Scientist: What is the target, and where does the binder sit?

Colleague: It is a helix-turn-helix domain-containing protein from Pseudomonadaceae. A 73-residue minibinder is modelled against a mostly helical stretch near its C-terminus.

Scientist: The target sequence is: MTNTSVPLRAQTQWFHVFRAMIDQGDVARIGPHAFTVYAVIKAHANFDHGLSKPGIQRISEQSGVSQAQVKRALGVLEKAGFIAKKKCGRSNHYTLREKVQVTQAGLPHTVVTWDYVPDRAQQTVTELKKAMIAGDLASTRTLNIERLNIQINLAGGNSQIDLGSLHTDLDRLPAGIRETLRRNLNRRSDLIHSSE

The starting binder is: SVPRTEDNLYRLARRLRRMLERRKRQGEDVTVYVGPTGRPNVYNVTFHVEGGPITTPFTLSQAIDLLLDLLAQ

Predicted complex (target, then binder):
């Protein structure tokens, strides 16, 4: 016989990790300790404003990472741009930073970043998608926009410089492979031709 | 003509690696791998060579064209 005056409870809250963080190699670059620490910090983000305030001991216990490794992981995460850390008295406050690379014709175009707020996470992605459809990333108020210094195929311009750097790397290939790859890169118009 | 499927992309990559392994015994130290980029229909073609890997993205069809051209050598 169950006691009907005591409700059943479970923790069912969840958060996302963008596939881009994995697909673009960020997780491999920061390593498993830093990724686990990132997940703990993200789980502590306040639903309404996103500020995360776990102490080093709490992070260590919940991540299974030693306190010394947690401190190193925080530095790695901050350098990689996935957290902003602010010391407040004897503790740290964290903001999680989301990052998405926007592409055009399969080439990197713009990096969009914003502070993670759990309550607004889906709305922010919707705003980004609408801005991409409209072609107007600058109209958003909640997104930080960084145009990548990536060569866009312009006549007589930066495309020669980027191709020249790639051609220098190609010189390390055996001649037959190099020439075959170069020919196929010139035919790769489906990814970049629209800028020619 | 070779059907433009992911299975065929990986099959051609394996065939090309076997060819390059024979050339490695003759002094040509390079190999190749293909892999996904997380974007649909776009694959990385990576050459492992002295000085570090060279990775270039292609569509599925373009990657198959590249591998066929390399195999024809």
């Amino acid at each position: 016989m169950t006691n009907t005056s005591v409700p059943l409870r479970a923790q069912t809250q969840w958060f996302h990790v963008f596939r881009a963080m994995i697909d673009q190699g960020d997780v491999a670059r920061i390593g498993p300790h830093a990724f686990t620490v990132y997940a703990v910090i993200k789980a502590h983000a306040n639903f309404d404003h996103g500020l995360s305030k776990p102490g080093i001991q709490r992070i260590s216990e919940q991540s299974g990472v030693s306190q010394a490794q947690v401190k190193r992981a925080l530095g790695v995460l901050e350098k990689a741009g996935f957290i902003a850390k602010k010391k407040c008295g004897r503790s740290n406050h964290y903001t999680l930073r989301e990052k998405v690379q926007v592409t055009q014709a399969g080439l990197p175009h713009t990096v969009v970043t914003w502070d993670y707020v759990p309550d607004r996470a889906q709305q922010t992605v919707t705003e980004l998608k609408k801005a991409m459809i409209a072609g107007d990333l600058a109209s958003t108020r909640t997104l930080n926009i960084e145009r990548l210094n990536i060569q866009i195929n312009l006549a007589g311009g930066n495309s020669q410089i980027d191709l020249g750097s790639l051609h220098t790397d190609l010189d390390r290939l055996p001649a037959g492979i190099r020439e075959t790859l170069r020919r196929n890169l010139n035919r790769r118009s489906d990814l970049i031709h629209s800028s020619e | 003509s070779v059907p433009r499927t992911e299975d065929n992309l990986y099959r051609l990559a394996r065939r090309l690696r076997r060819m390059l392994e024979r050339r490695k015994r003759q002094g040509e130290d390079v190999t190749v791998y293909v892999g996904p980029t997380g974007r649909p229909n776009v694959y990385n073609v990576t050459f492992h060579v002295e000085g570090g890997p060279i990775t270039t993205p292609f569509t599925l069809s373009q990657a198959i064209d590249l591998l066929l051209d390399l195999l024809a050598q």

How do they meet?

Colleague: Binder F47, I54, F58, L66 and L70 cover a hydrophobic patch that includes target L173, I177, L181 and L185. Around it, target R172, N184, R187 and R188 make polar contacts. All structures and outcomes here are a computer model's predictions, not measurements. Each variant is built from and compared with the best design so far, the template.

Scientist: What does E50Q do, in a binder loop?

Colleague: It leaves predicted binding about the same. Both residues hydrogen-bond to target R172 through the backbone, which probably explains why losing the side chain's charge matters little.

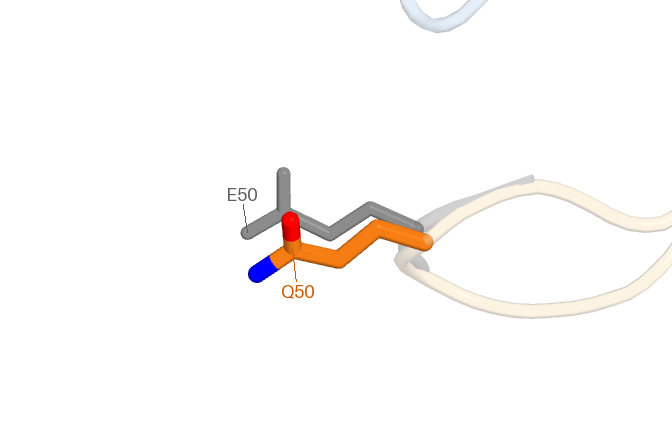
E50Q is shown with the old side chain gray and the new one orange; target residues, blue in close-ups, are too distant to appear here. These views use one predicted model apiece and draw its polar contacts as dashes; only those that persist from model to model count as bonds in the text.

Scientist: And T56M, on the binder's third strand?

Colleague: No real change in binding is predicted. Threonine touches target L185, whereas the longer methionine reaches L166, L170 and L181. The pose shifts and binder F58 loses target L181 and N184, so gains and losses may cancel.

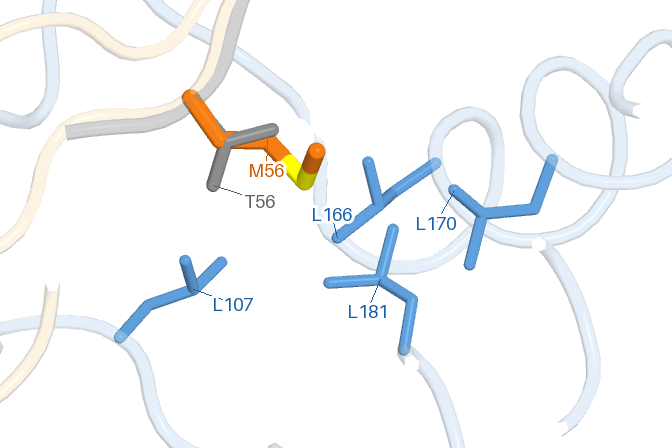
T56M is shown with target L107, L166, L170 and L181, the old binder overlaid on the new pose.

Scientist: What about T55V, next door?

Colleague: That mutation is predicted to strengthen binding. Threonine has no steady target contact, while valine rests against target Q24 and Q101. Replacing a hydroxyl with a methyl keeps the branched shape that suits a strand and may fit the glutamines' carbon atoms better. Binder T46 also picks up target Q24, and binder T56 picks up target L181. This variant becomes the template.

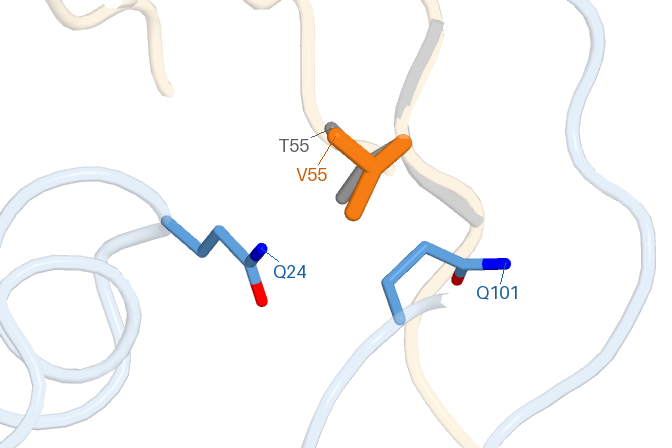
T55V is shown with target Q24 and Q101, the old binder overlaid on the new pose.

Scientist: How does E50D fare?

Colleague: Predicted binding holds steady. The shorter acid keeps the backbone bond to target R172, again suggesting that side-chain detail counts for little here. Binder P57 gains a contact with target P108, without evident benefit.

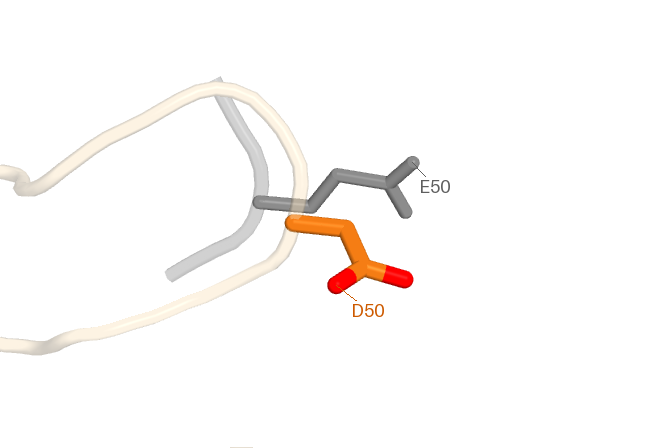
E50D is shown with no target residue near enough to draw.

Scientist: Suppose H48Y, on the second strand, comes with T56V?

Colleague: The pair is predicted to bind about as well as the template. Binder H48 hydrogen-bonds to target R29 and the Q24 backbone, but in a shifted pose the tyrosine lies against target R120 instead. Binder position 56 trades target P108, L181 and L185 for I152, and binder T46 and V55 lose target Q24. Neither mutation's own effect can be separated, and neither is kept.

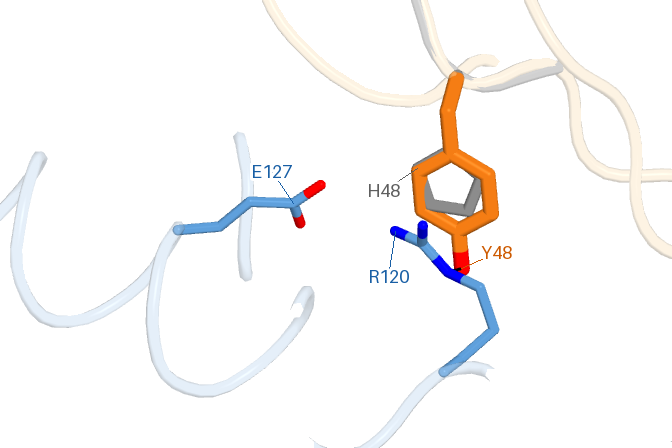
H48Y is shown with target R120 and E127, the old binder overlaid on the new pose.

Scientist: What happens with P57F, on the third strand?

Colleague: It makes little difference to predicted binding. Proline touches target G106, the larger phenylalanine meets Q101 and P108, and both keep a backbone bond to target R188. Binder T56 loses target P108, so the ring may simply redistribute the packing.

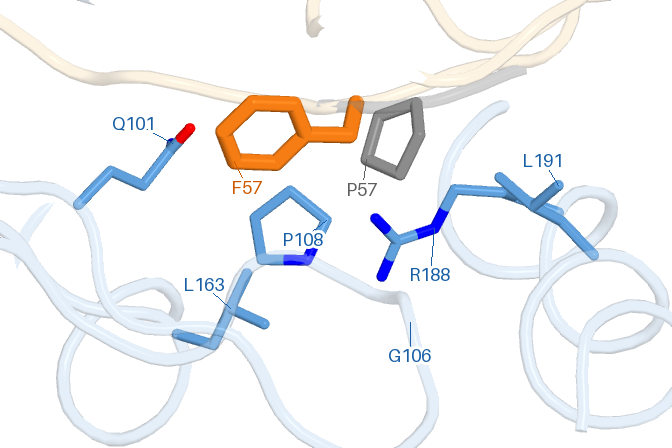
P57F is shown among target residues including Q101, G106, P108 and R188.

Scientist: And D69L, in the binder's second helix?

Colleague: It is predicted to weaken binding sharply. The aspartate hydrogen-bonds to target N184 and forms a salt bridge with R187. Leucine's side chain can do neither, which is a likely cause, though the variant cannot be placed reliably enough to describe its contacts.

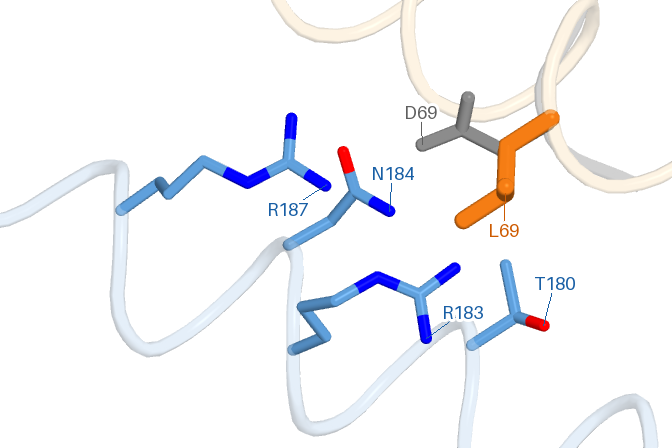
D69L is overlaid on the template's pose beside target T180, R183, N184 and R187.

Scientist: What about L66M, in the same helix?

Colleague: Weaker binding is predicted. Leucine nestles against target T180, L181 and N184. Methionine is also hydrophobic, but unbranched and more flexible, so it may fill that space less well. That remains an inference, because the variant's pose is uncertain.

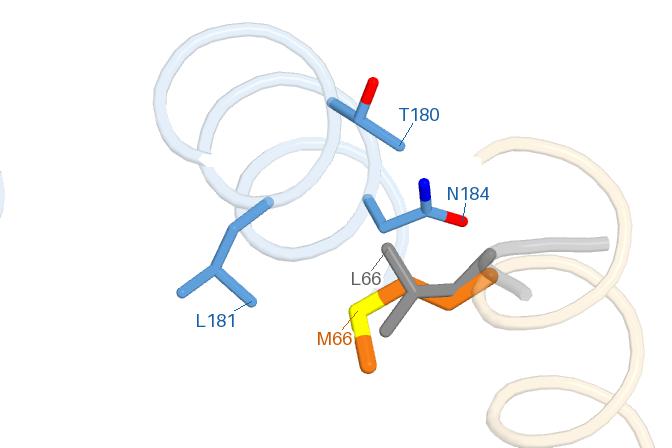
L66M is shown with target T180, L181 and N184.

Scientist: What does T59V do, on the third strand?

Colleague: This mutation is predicted to weaken binding greatly. Threonine only grazes target L191, and the valine variant has no dependable pose, so the contacts don't explain the loss. The same substitution can evidently act very differently at binder positions 55 and 59.

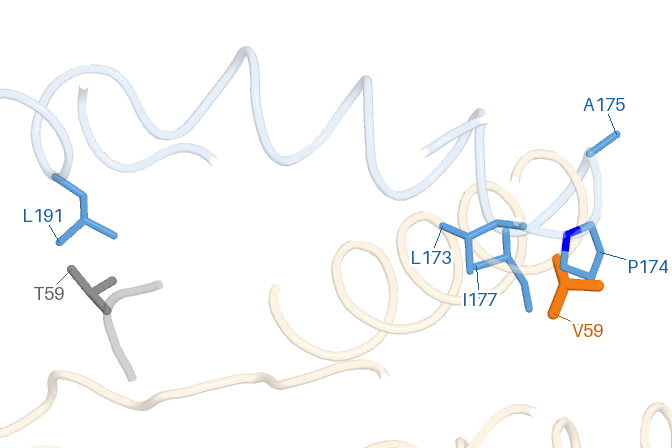
T59V is overlaid on the template's pose with target L173, P174, A175, I177 and L191.

Scientist: How about F47L, on the second strand?

Colleague: Predicted binding weakens. The phenylalanine spans target L173, I177 and L181, while leucine reaches only L173. Binder T56 also loses target P108 and L181. The smaller side chain seems unable to cover the hydrophobic patch. The template still carries only T55V.

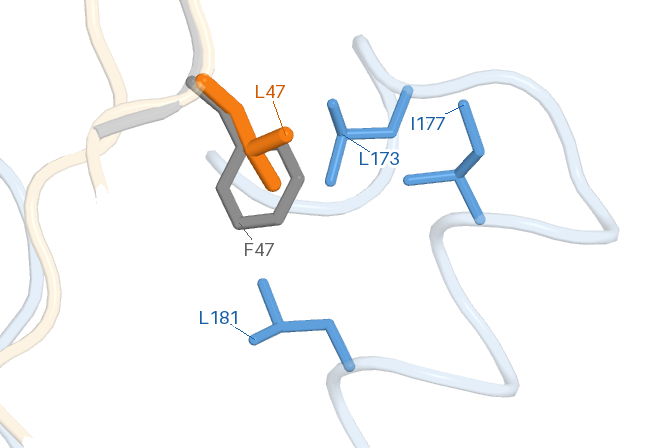
F47L is shown with target L173, I177 and L181.

Scientist: What if H48Y is combined with P57E?

Colleague: Together they are predicted to strengthen binding substantially. Tyrosine keeps histidine's bond to the target Q24 backbone and gives up the one to R29. It adds bonds to both backbone and side chain of target D26, and lies along Q24, G25, D26 and R29. Glutamate gives up proline's backbone bond to target R188, but hydrogen-bonds to T103 and pairs backbone to backbone with G106. Unlike proline, it has a backbone NH to donate, which may allow that pairing.

Scientist: Which mutation is responsible?

Colleague: Neither appears alone, so the credit belongs to the pair. The new bonds apparently outweigh some lost packing, such as binder V49 against target L173. Both join T55V in the template.

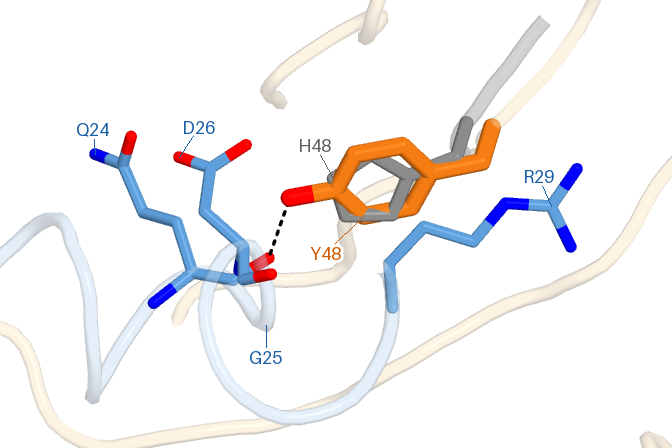
H48Y is shown with target Q24, G25, D26 and R29.

Scientist: What does D65E do, in the second helix?

Colleague: Binding is predicted to stay much the same. Aspartate merely brushes target N184, and the longer glutamate brushes R187 too. Binder Q73 gains packing against target G176, but position 65 itself seems peripheral.

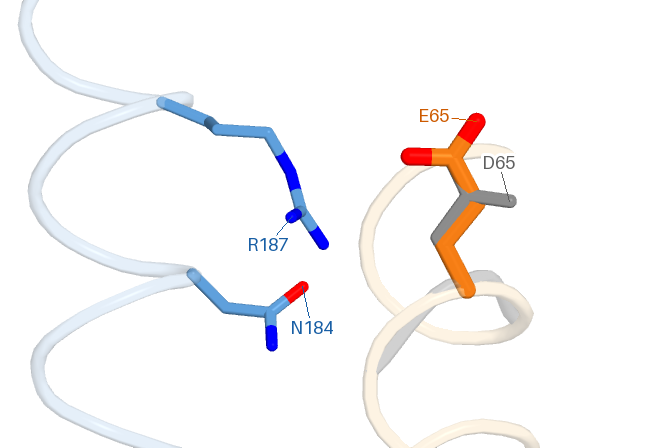
D65E is shown with target N184 and R187.

Scientist: And I54N, on the third strand?

Colleague: It is predicted to weaken binding severely. Isoleucine sits against target D169, R172 and L173. Asparagine instead hydrogen-bonds to the backbone of target T168, D169 and L170, in a shifted pose where binder Y33 and P36 lose their contacts with target G25, A28 and D23. The new bonds probably cannot repay the lost packing and the cost of taking a polar group out of water.

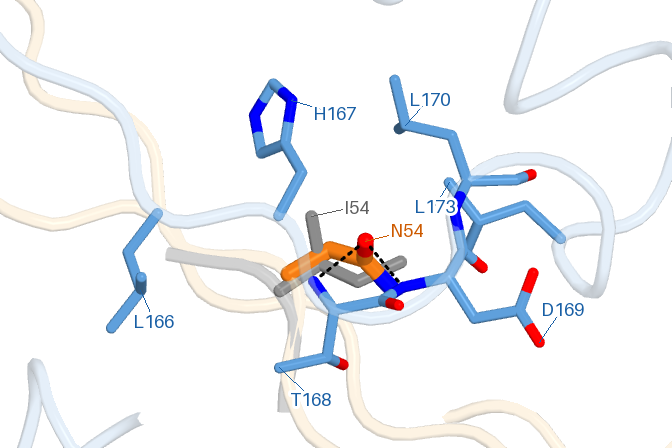
I54N is shown with target L166 through L170 and L173, the old binder overlaid on the new pose.

Scientist: What about I54R together with the loop mutation E28F?

Colleague: Much weaker binding is predicted here too. In the template, binder E28 touches target P174, and binder I54 lies beside target R172 and L173. The variant has no trustworthy pose. A long, positive side chain may fit poorly there, consistent with I54N, but E28F could share the blame.

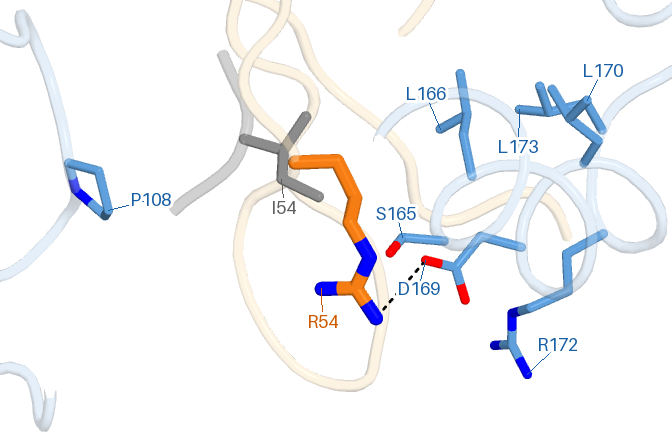
I54R is shown among target residues including D169, L170, R172 and L173.

Scientist: How does P36Y, on the first strand, fare with T56M?

Colleague: Predicted binding is essentially unchanged. Binder position 36 swaps packing against target D23 for a backbone bond to R19, which binder T37 also bonds. Methionine keeps target L181 and adds P108, but binder F47 and F58 both lose L181. Again, methionine may gain contacts at its neighbours' expense. The template stands.

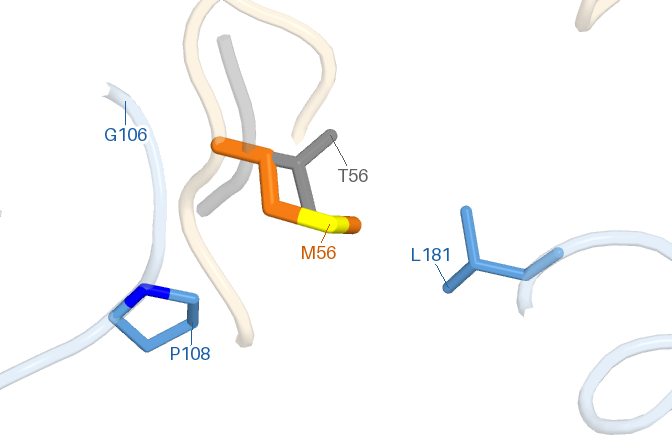
T56M is shown with target G106, P108 and L181.

Scientist: And E50K with E57P, which restores the proline?

Colleague: That combination is predicted to weaken binding markedly. Lysine keeps the backbone bond to target R172. Proline loses the bonds to target T103 and G106, instead touching L107 and bonding to R188. The pose shifts, and binder Y48 loses target Q24. The contacts point toward the proline, though a positive charge near target R172 could also hurt, and this variant doesn't separate the two.

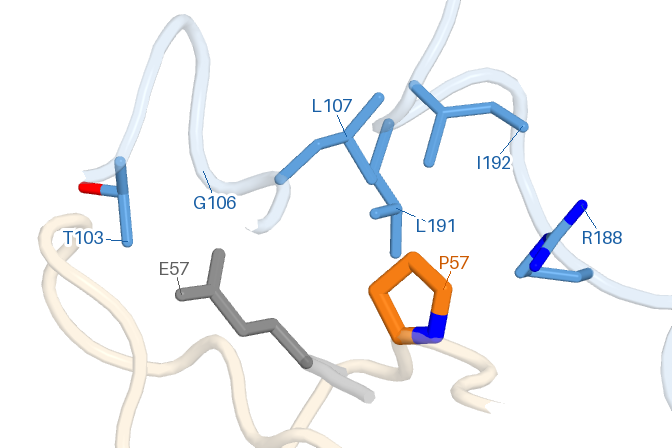
E57P is shown with target residues including T103, G106, L107 and R188, the old binder overlaid on the new pose.

Scientist: Which design is best overall?

Colleague: The one carrying H48Y, T55V and P57E, which is predicted to bind far more strongly than the start and has a confidently modelled interface. Its sequence is: SVPRTEDNLYRLARRLRRMLERRKRQGEDVTVYVGPTGRPNVYNVTFYVEGGPIVTEFTLSQAIDLLLDLLAQ

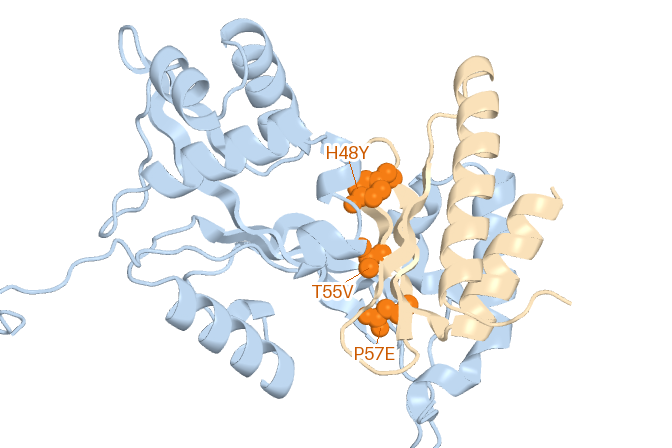
The final complex shows the target in pale blue and the binder in pale orange, with H48Y, T55V and P57E as orange spheres.

Scientist: So what does this target want from a binder?

Colleague: The predictions favor well-fitted hydrophobic side chains over target L173, I177 and L181: an aromatic ring at binder position 47, isoleucine at 54 and leucine at 66. Binder F58 and L70 also pack in this region, though no variant tests them. At the rim, they favor acidic binder D69 facing target N184 and R187.

Beyond that patch, they favor a small, branched, nonpolar V55 against target Q24 and Q101. They also favor binder Y48 and E57 as a pair, the tyrosine bonding around target D26 and the glutamate to target T103 and G106.

Scientist: And what should a designer avoid?

Colleague: The predictions argue against shrinking binder F47, making I54 polar, putting methionine at 66 or leucine at 69, and combining lysine at 50 with proline at 57. They also favor keeping T59, for reasons the contacts leave open. Conservative mutations at binder positions 50 and 65, or methionine at 56, appear tolerated but bring no predicted gain in binding.